# Changing a minibinder against a sigma-70 family factor

The target is an RNA polymerase sigma factor of the sigma-70 family, from Flavobacteriaceae.

Target sequence: MGKNVLDALIDGDSKIINKVYTTNFPLVKKFVLQNNGNEEDAKDVFQKALLQIAVRHRKEGITIETSFGGYLFKVCKNLWRRELNSYKKRVTNKGIIELTSEYRDYSLAVMEQKRQELFVEKLDKISGNCKNILTLFFAKTPYKEIVATTEYNSESAVRQRVFKCKKKLIELIENDERYKSLIEI

Starting binder: SVAAEEAATTALLRRINAKIDSLLRKIADTKRRMKEEGASIALQIKLALLQIELKQTVRYQAYVVIMREARRRRRNGGDADINADDVD

Predicted starting complex, target first:
Amino acid sequence: MGKNVLDALIDGDSKIINKVYTTNFPLVKKFVLQNNGNEEDAKDVFQKALLQIAVRHRKEGITIETSFGGYLFKVCKNLWRRELNSYKKRVTNKGIIELTSEYRDYSLAVMEQKRQELFVEKLDKISGNCKNILTLFFAKTPYKEIVATTEYNSESAVRQRVFKCKKKLIELIENDERYKSLIEI
Amino acid sequence: SVAAEEAATTALLRRINAKIDSLLRKIADTKRRMKEEGASIALQIKLALLQIELKQTVRYQAYVVIMREARRRRRNGGDADINADDVD
Repeated sequence: MGKNVLDALIDGDSKIINKVYTTNFPLVKKFVLQNNGNEEDAKDVFQKALLQIAVRHRKEGITIETSFGGYLFKVCKNLWRRELNSYKKRVTNKGIIELTSEYRDYSLAVMEQKRQELFVEKLDKISGNCKNILTLFFAKTPYKEIVATTEYNSESAVRQRVFKCKKKLIELIENDERYKSLIEI
Repeated sequence: SVAAEEAATTALLRRINAKIDSLLRKIADTKRRMKEEGASIALQIKLALLQIELKQTVRYQAYVVIMREARRRRRNGGDADINADDVD
């Protein structure tokens, strides 16, 4: 970590932004979800916080006494509290508004997380060729574009490869001892 | 029931696909704005975060598709439902 995170953020360094996100977003998401928000609110707050920090550092220079992550989390908390105050003021002025929030059932959420972790584990074990073509397929890349940018010379060849790769991935998942307990639902 | 589970999964995939389409449009718009207005820090942060979200959403789509196909395979004892064209 030779480069100051604040300076990298001002430069719009996507690698640093990605690392900041993966390191810090889980805690911000947890806080927002626990405080009357949803995941979209957490993403919004996170983006606004990064921008506010970057703009302020460029304008004034910020000295962070603690970790960048701690400072970022403080900014996120303050932004979310402001949003909650604005929301409560609007509700008071307009009477009763029925709030619909999608709380995950805790047991279902834990099972779903474990199923997703099993999937990711097996996707990472599959051949690089399969991982690549499945990624293109699931990203909704048109078959014609897949043919044009890969070694496959027809849509039929691409379809056959996707089929084989899906089958292999499913076999890896089904052969894992955890599968039966996770798929019951 | 099996029918209810399939309907719920189909509805979920429609929502995921709509999300991917929305993210692709937002990314394209952000890239267009960066070309026309210059790559401000606000646009660069927005683009980076949108690209992360797209990657996560595509992975989630893949998970939903693969697990549905695994369930179908278990119910039918074979490969009847593994098809390159089953999900868009």

None of these binders has been made or tested, so every structure and binding effect here is a computed prediction.

## Tyrosine in place of Glu69

Tyrosine in place of the binder's Glu69 appears inconsequential for predicted binding. Both side chains reach from the second helix to rest against target Ile170, which suggests that this contact needs no negative charge. Binder Asn83 loses a backbone hydrogen bond to target Lys166 at no apparent cost. The starting design remains the parent sequence, on which the next mutant is built.

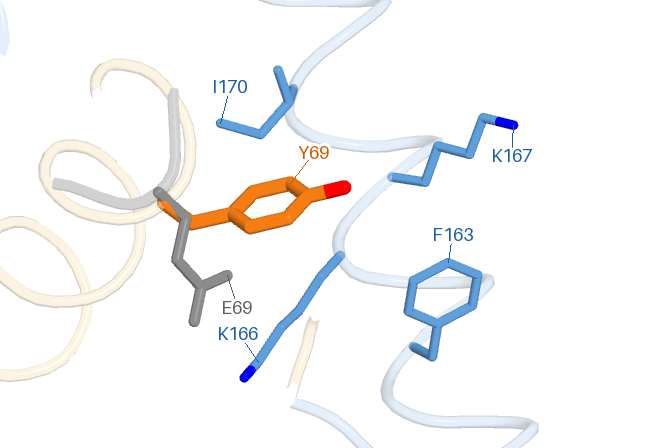
Tyrosine (orange) in place of binder Glu69 (gray), with target Phe163, Lys166, Lys167 and Ile170 in blue. Here and below, any dashes link polar atoms that lie close in one sampled model; the text follows the consensus of the predictions, so the two can differ.

## Glutamine in place of Tyr63, glycine in place of Val87

The way I see it, glutamine in place of Tyr63 with glycine in place of Val87 is a loss for predicted binding. Tyr63, on the binder's second helix, hydrogen-bonds to target Glu112 and lies against Arg115, Gln116 and Phe119. Val87, in the binder's tail, only grazes target Phe137. The mutant cannot be placed reliably on the target, and neither change can be blamed alone. Both are dropped.

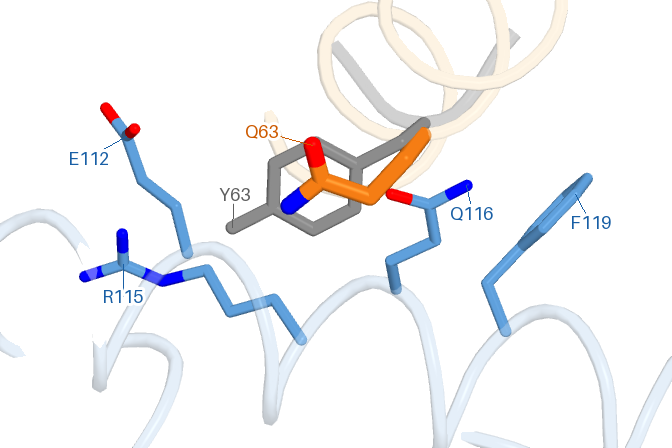
Glutamine in place of Tyr63, beside target Glu112, Arg115, Gln116 and Phe119.

## Leucine in place of Val87

Here's the takeaway for leucine in place of Val87: predicted binding holds steady. The longer side chain settles against target Phe137 and Phe138, where valine hardly reaches. Extra hydrophobic contact may count for little on a flexible tail, and the parent sequence keeps valine.

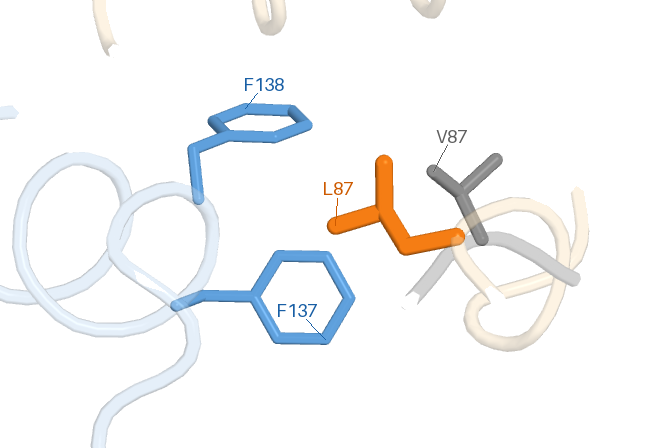
Leucine in place of Val87, with target Phe137 and Phe138.

## Proline in place of Lys46

With proline in place of the binder's Lys46, the complex is predicted to be about as tight as with the parent sequence. Proline sits against target Gln47, which lysine only brushes. Nearby, binder Ile41 gains contact with target Ala54 and Val55, while binder Ala42 leaves target Leu51. Proline usually strains a helix, but seems tolerated this early in the second one. It is not kept.

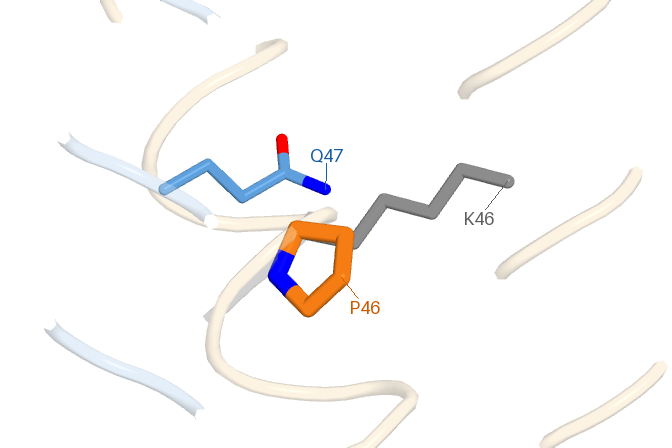
Proline in place of Lys46, next to target Gln47.

## Arginine in place of Tyr60

When arginine is introduced in place of Tyr60 in the parent sequence, modelled binding holds steady. This second-helix position gives up most of its contact with target Gln116. Binder Met67 and Val87 now meet target Tyr179 and Tyr143, respectively, so either they compensate or the ring contributes little. Tyrosine stays.

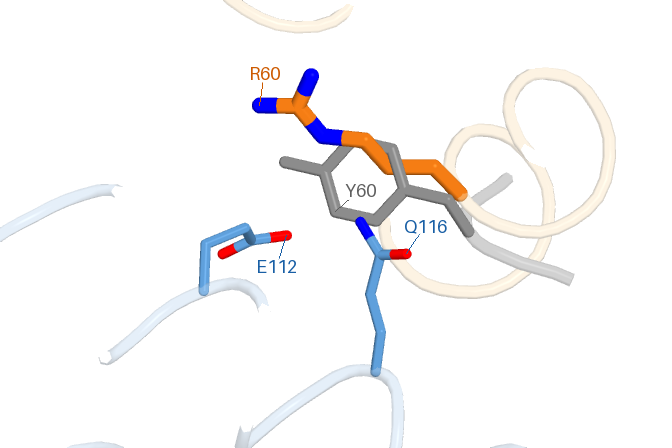
Arginine in place of Tyr60, near target Glu112 and Gln116.

## Threonine in place of Tyr63

With threonine in place of Tyr63, the binder is expected to bind as before. Threonine loses the hydrogen bond to target Glu112 but still touches Arg115, Gln116 and Phe119, and binder Arg59 also comes against that phenylalanine. The large ring seems dispensable in this setting, though the parent sequence retains it.

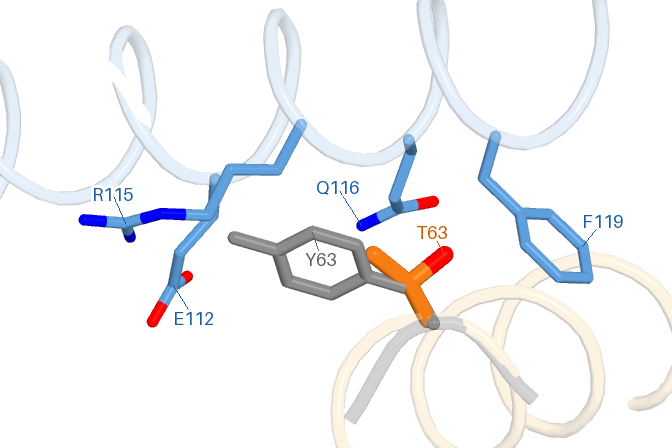
Threonine in place of Tyr63, among target Glu112, Arg115, Gln116 and Phe119.

## Aspartate in place of Ala84

Aspartate in place of Ala84 appears to make no difference to predicted binding. Alanine, in the binder's tail, leans on target Arg159. An acid could in principle pair with that arginine, but this one finds no lasting partner on the target. The change is set aside.

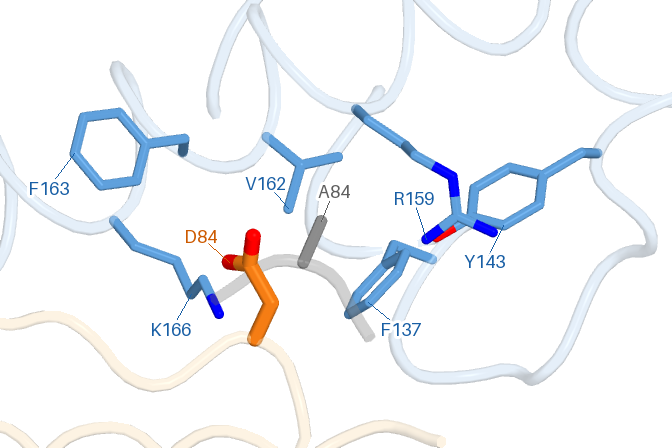
Aspartate in place of Ala84, with target residues including Arg159, Phe163 and Lys166.

## Alanine in place of Tyr63, proline in place of Arg71

As I see it, alanine in place of Tyr63 with proline in place of Arg71 is a large loss for predicted binding. No trustworthy model of the complex emerges, and the pair is discarded. Alanine removes the ring that spans target Glu112, Arg115, Gln116 and Phe119. Binder Arg71 has no regular target partner, but proline lacks the backbone hydrogen that a helix relies on and may disrupt the second helix. Either or both could be responsible.

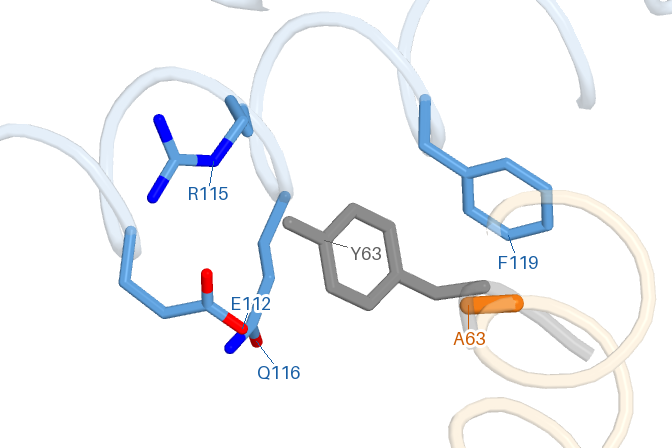
Alanine in place of Tyr63, with the mutant overlaid on the parent's pose beside target Glu112, Arg115, Gln116 and Phe119.

## Asparagine in place of Asp85

The takeaway for asparagine in place of Asp85 is that computed binding stays level. Removing the charge breaks the tail's salt bridge to target Arg159, while neighboring binder Asp86 forms one with target Lys166. The tail may simply be trading partners, and the parent sequence stands.

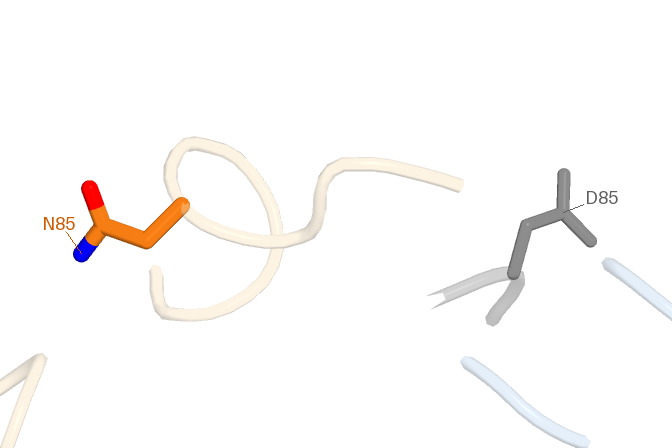
Asparagine in place of Asp85, with the old binder overlaid on the new pose and no target residue near enough to draw.

## Serine in place of Ile41

The complex formed by the target and the binder bearing serine in place of Ile41 is predicted to be no tighter or looser. Isoleucine, early in the second helix, nestles against target Leu51 and Arg58. Serine instead hydrogen-bonds to that arginine and to the backbone of target Ile10. Polar bonds seem to offset the lost packing, and isoleucine stays.

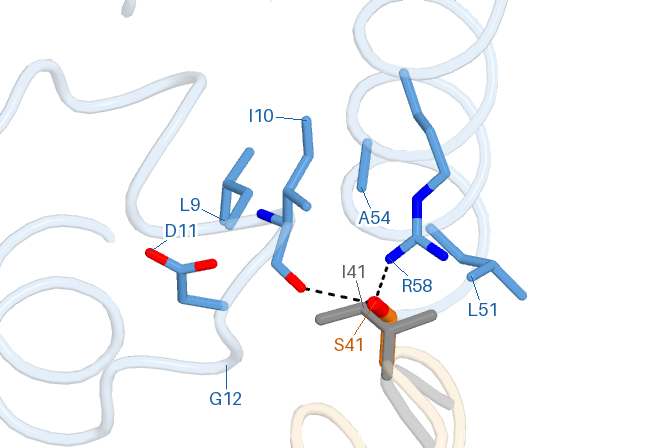
Serine in place of Ile41, with target residues including Ile10, Leu51 and Arg58.

## Lysine in place of Gln44

When lysine goes into the parent sequence in place of Gln44, predicted binding improves. This second-helix position keeps its contact with target Gly12 and adds a hydrogen bond to the backbone of target Asp11. Lysine's longer reach probably brings its amino group to the carbonyl oxygen there. Although binder Ile82 and Asn83 lose contacts with target Lys166, this mutant becomes the parent sequence.

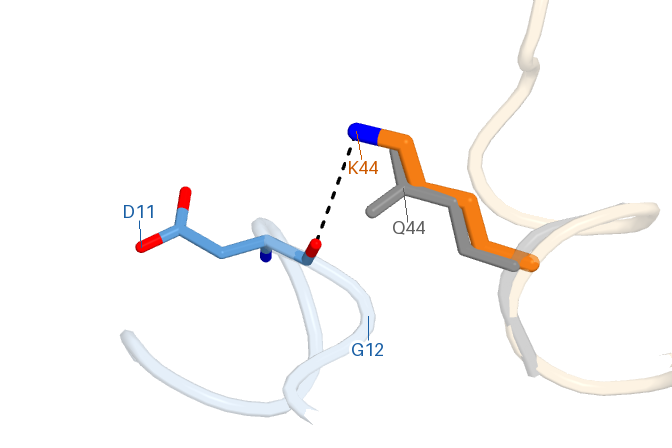
Lysine in place of Gln44, beside target Asp11 and Gly12.

## Arginine in place of Gln61

After arginine is put in place of Gln61, the binder is predicted to bind much as it did. Glutamine, midway along the second helix, only skims target Phe138, whereas arginine hydrogen-bonds to its backbone. That bond brings no clear benefit here, so the parent sequence is unchanged.

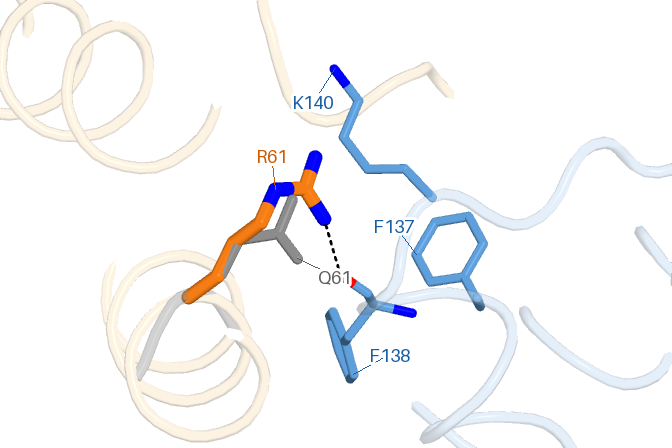
Arginine in place of Gln61, near target Phe137, Phe138 and Lys140.

## Methionine in place of Ala62, isoleucine in place of Glu69

Methionine in place of Ala62 with isoleucine in place of Glu69 appears beneficial to predicted binding. From the second helix, alanine touches target Phe119 and Phe138, and methionine extends that reach to Leu123 and Leu134. Binder Glu69, which in this parent forms a salt bridge with target Lys166, gives way to a nonpolar contact with target Ile170. Binder Met67 also meets target Ile173.

Fuller packing of the hydrophobic patch by methionine is a plausible explanation, but neither change is tested alone. Both are carried forward.

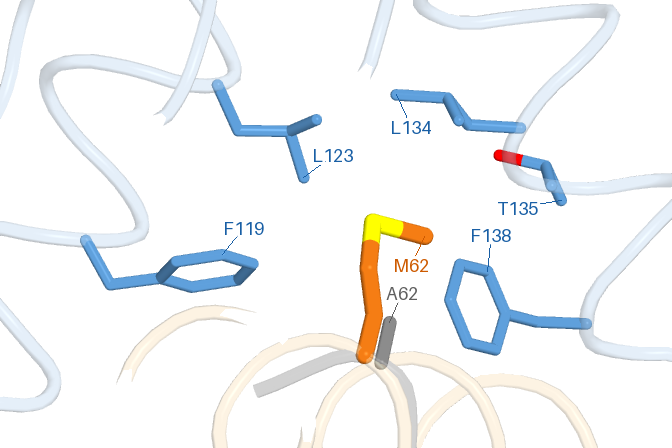
Methionine in place of Ala62, among target Phe119, Leu123, Leu134, Thr135 and Phe138.

## Tyrosine in place of Leu24, isoleucine in place of Tyr63

To my eye, tyrosine in place of Leu24 with isoleucine in place of Tyr63 is a loss for modelled binding. Leu24, on the binder's first helix, scarcely reaches target Ala139 and Lys140, while tyrosine hydrogen-bonds to the Ala139 backbone. Isoleucine keeps contact with target Gln116 and Phe119 but loses Glu112 and Arg115.

Threonine at position 63 also loses target Glu112 without penalty in an earlier parent, so that alone is an unconvincing cause. The cost could lie with either change, and neither is kept.

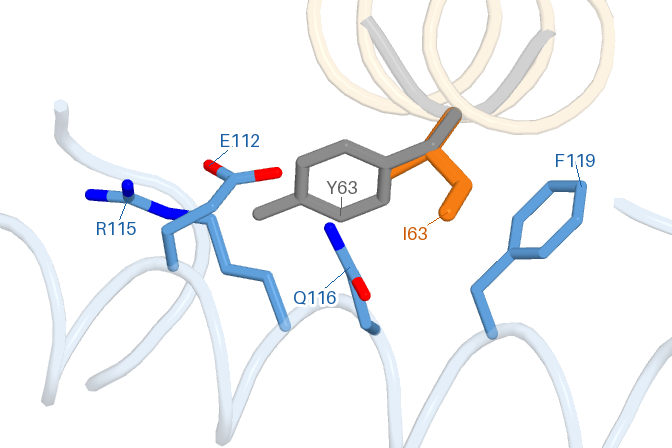
Isoleucine in place of Tyr63, with target Glu112, Arg115, Gln116 and Phe119.

## Lysine in place of Leu24

Here's the takeaway for lysine in place of Leu24: predicted binding is about the same. Lysine turns a glancing contact into hydrogen bonds with the backbone of target Ala139 and Lys140. Binder Asn17 and Ile20 meanwhile lose their hold on Lys140, which may cancel the benefit. Leucine remains.

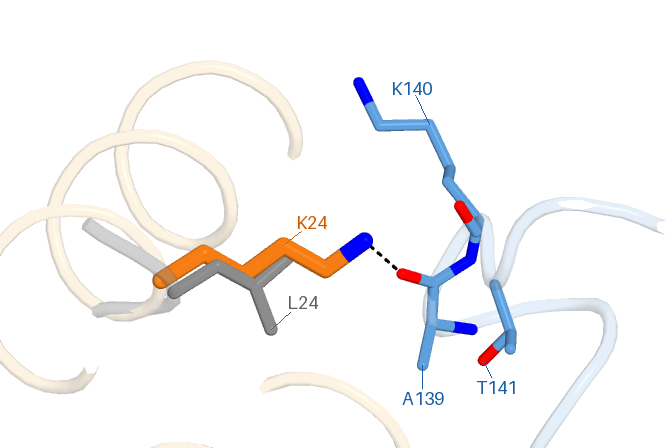
Lysine in place of Leu24, beside target Ala139, Lys140 and Thr141.

## Phenylalanine in place of Tyr60

The complex with phenylalanine in place of the binder's Tyr60 is expected to be as tight as with the parent sequence. Both rings lie against target Gln116, suggesting that the hydroxyl adds little. This fits the earlier tolerance of arginine, and the change is not adopted.

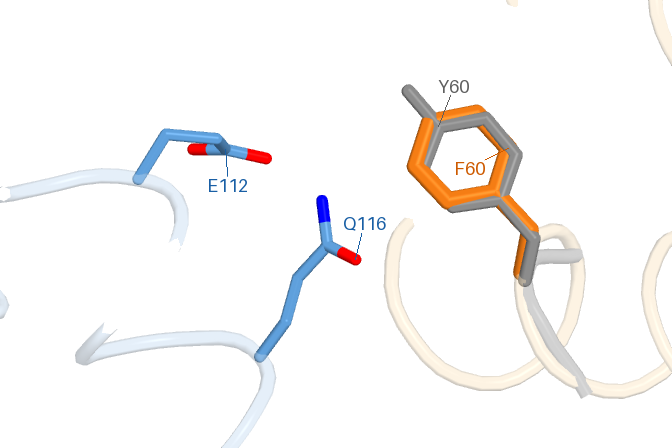
Phenylalanine in place of Tyr60, near target Glu112 and Gln116.

## Arginine in place of Gln61, alongside Met62 and Ile69

When arginine is introduced in place of Gln61 in the current parent sequence, predicted binding improves. Glutamine now rests against target Phe138, and arginine preserves that contact while adding a hydrogen bond to its backbone. The earlier arginine mutant makes the bond without the packing. Binder Met62 and Ile69 may help seat this stretch of helix, though that is an inference. The change is kept.

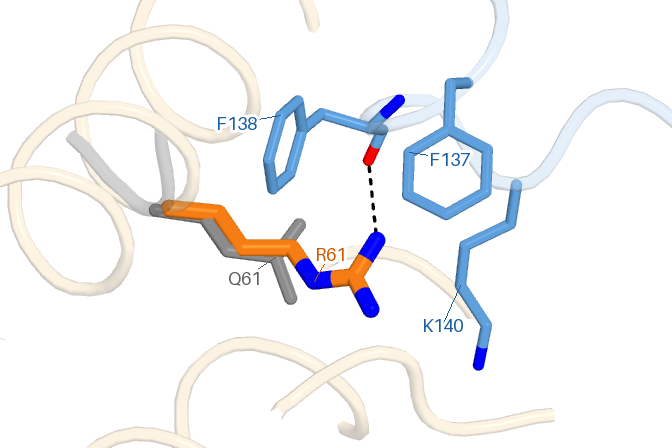
Arginine in place of Gln61 in the later parent sequence, with target Phe137, Phe138 and Lys140.

## Lys44, Arg61, Met62 and Ile69 together

This last mutant is the best design overall, with far better predicted binding than the start and a confidently modelled interface.

Final binder: SVAAEEAATTALLRRINAKIDSLLRKIADTKRRMKEEGASIALKIKLALLQIELKQTVRYRMYVVIMRIARRRRRNGGDADINADDVD

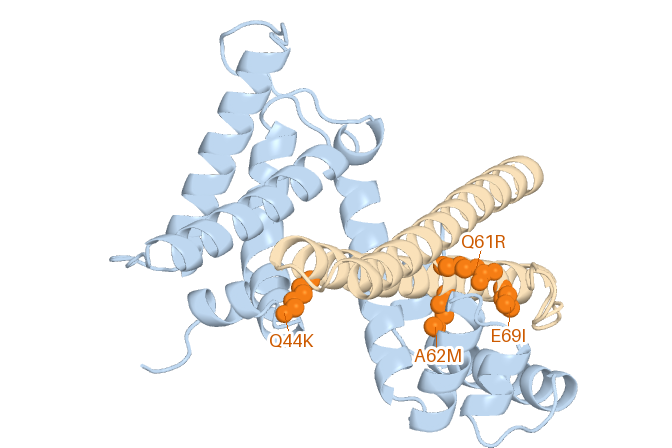
The final complex, with the target pale blue, the binder pale orange and the side chains that differ from the start as orange spheres.

## What this target wants from a binder

The predictions favor an interface carried by the binder's second helix. At one end, Ile41, Ile45 and Leu49 cover the target surface around Phe46, Leu50 and Leu51, and a long hydrogen-bond donor, lysine, at binder position 44 reaches the backbone of target Asp11.

Farther along, the models favor methionine at 62 together with isoleucine at 69. With binder Ile66, these nonpolar side chains cover target Phe119, Leu123, Leu134, Phe138 and Ile170. In that setting, arginine is preferred at 61, where it both packs and hydrogen-bonds. Salt bridges from binder Asp21, Glu53 and Arg73 to target Lys140, Lys43 and Glu174, respectively, are present in both the starting and final designs, though their worth is untested.

The single changes tried at binder positions 24, 41, 46 and 60 and in the tail offer no predicted gain. Tyrosine is the cautious choice at 63: threonine is tolerated, but every double mutant that replaces it fares worse. The predictions argue most strongly against trimming that side chain to alanine while putting proline late in the second helix.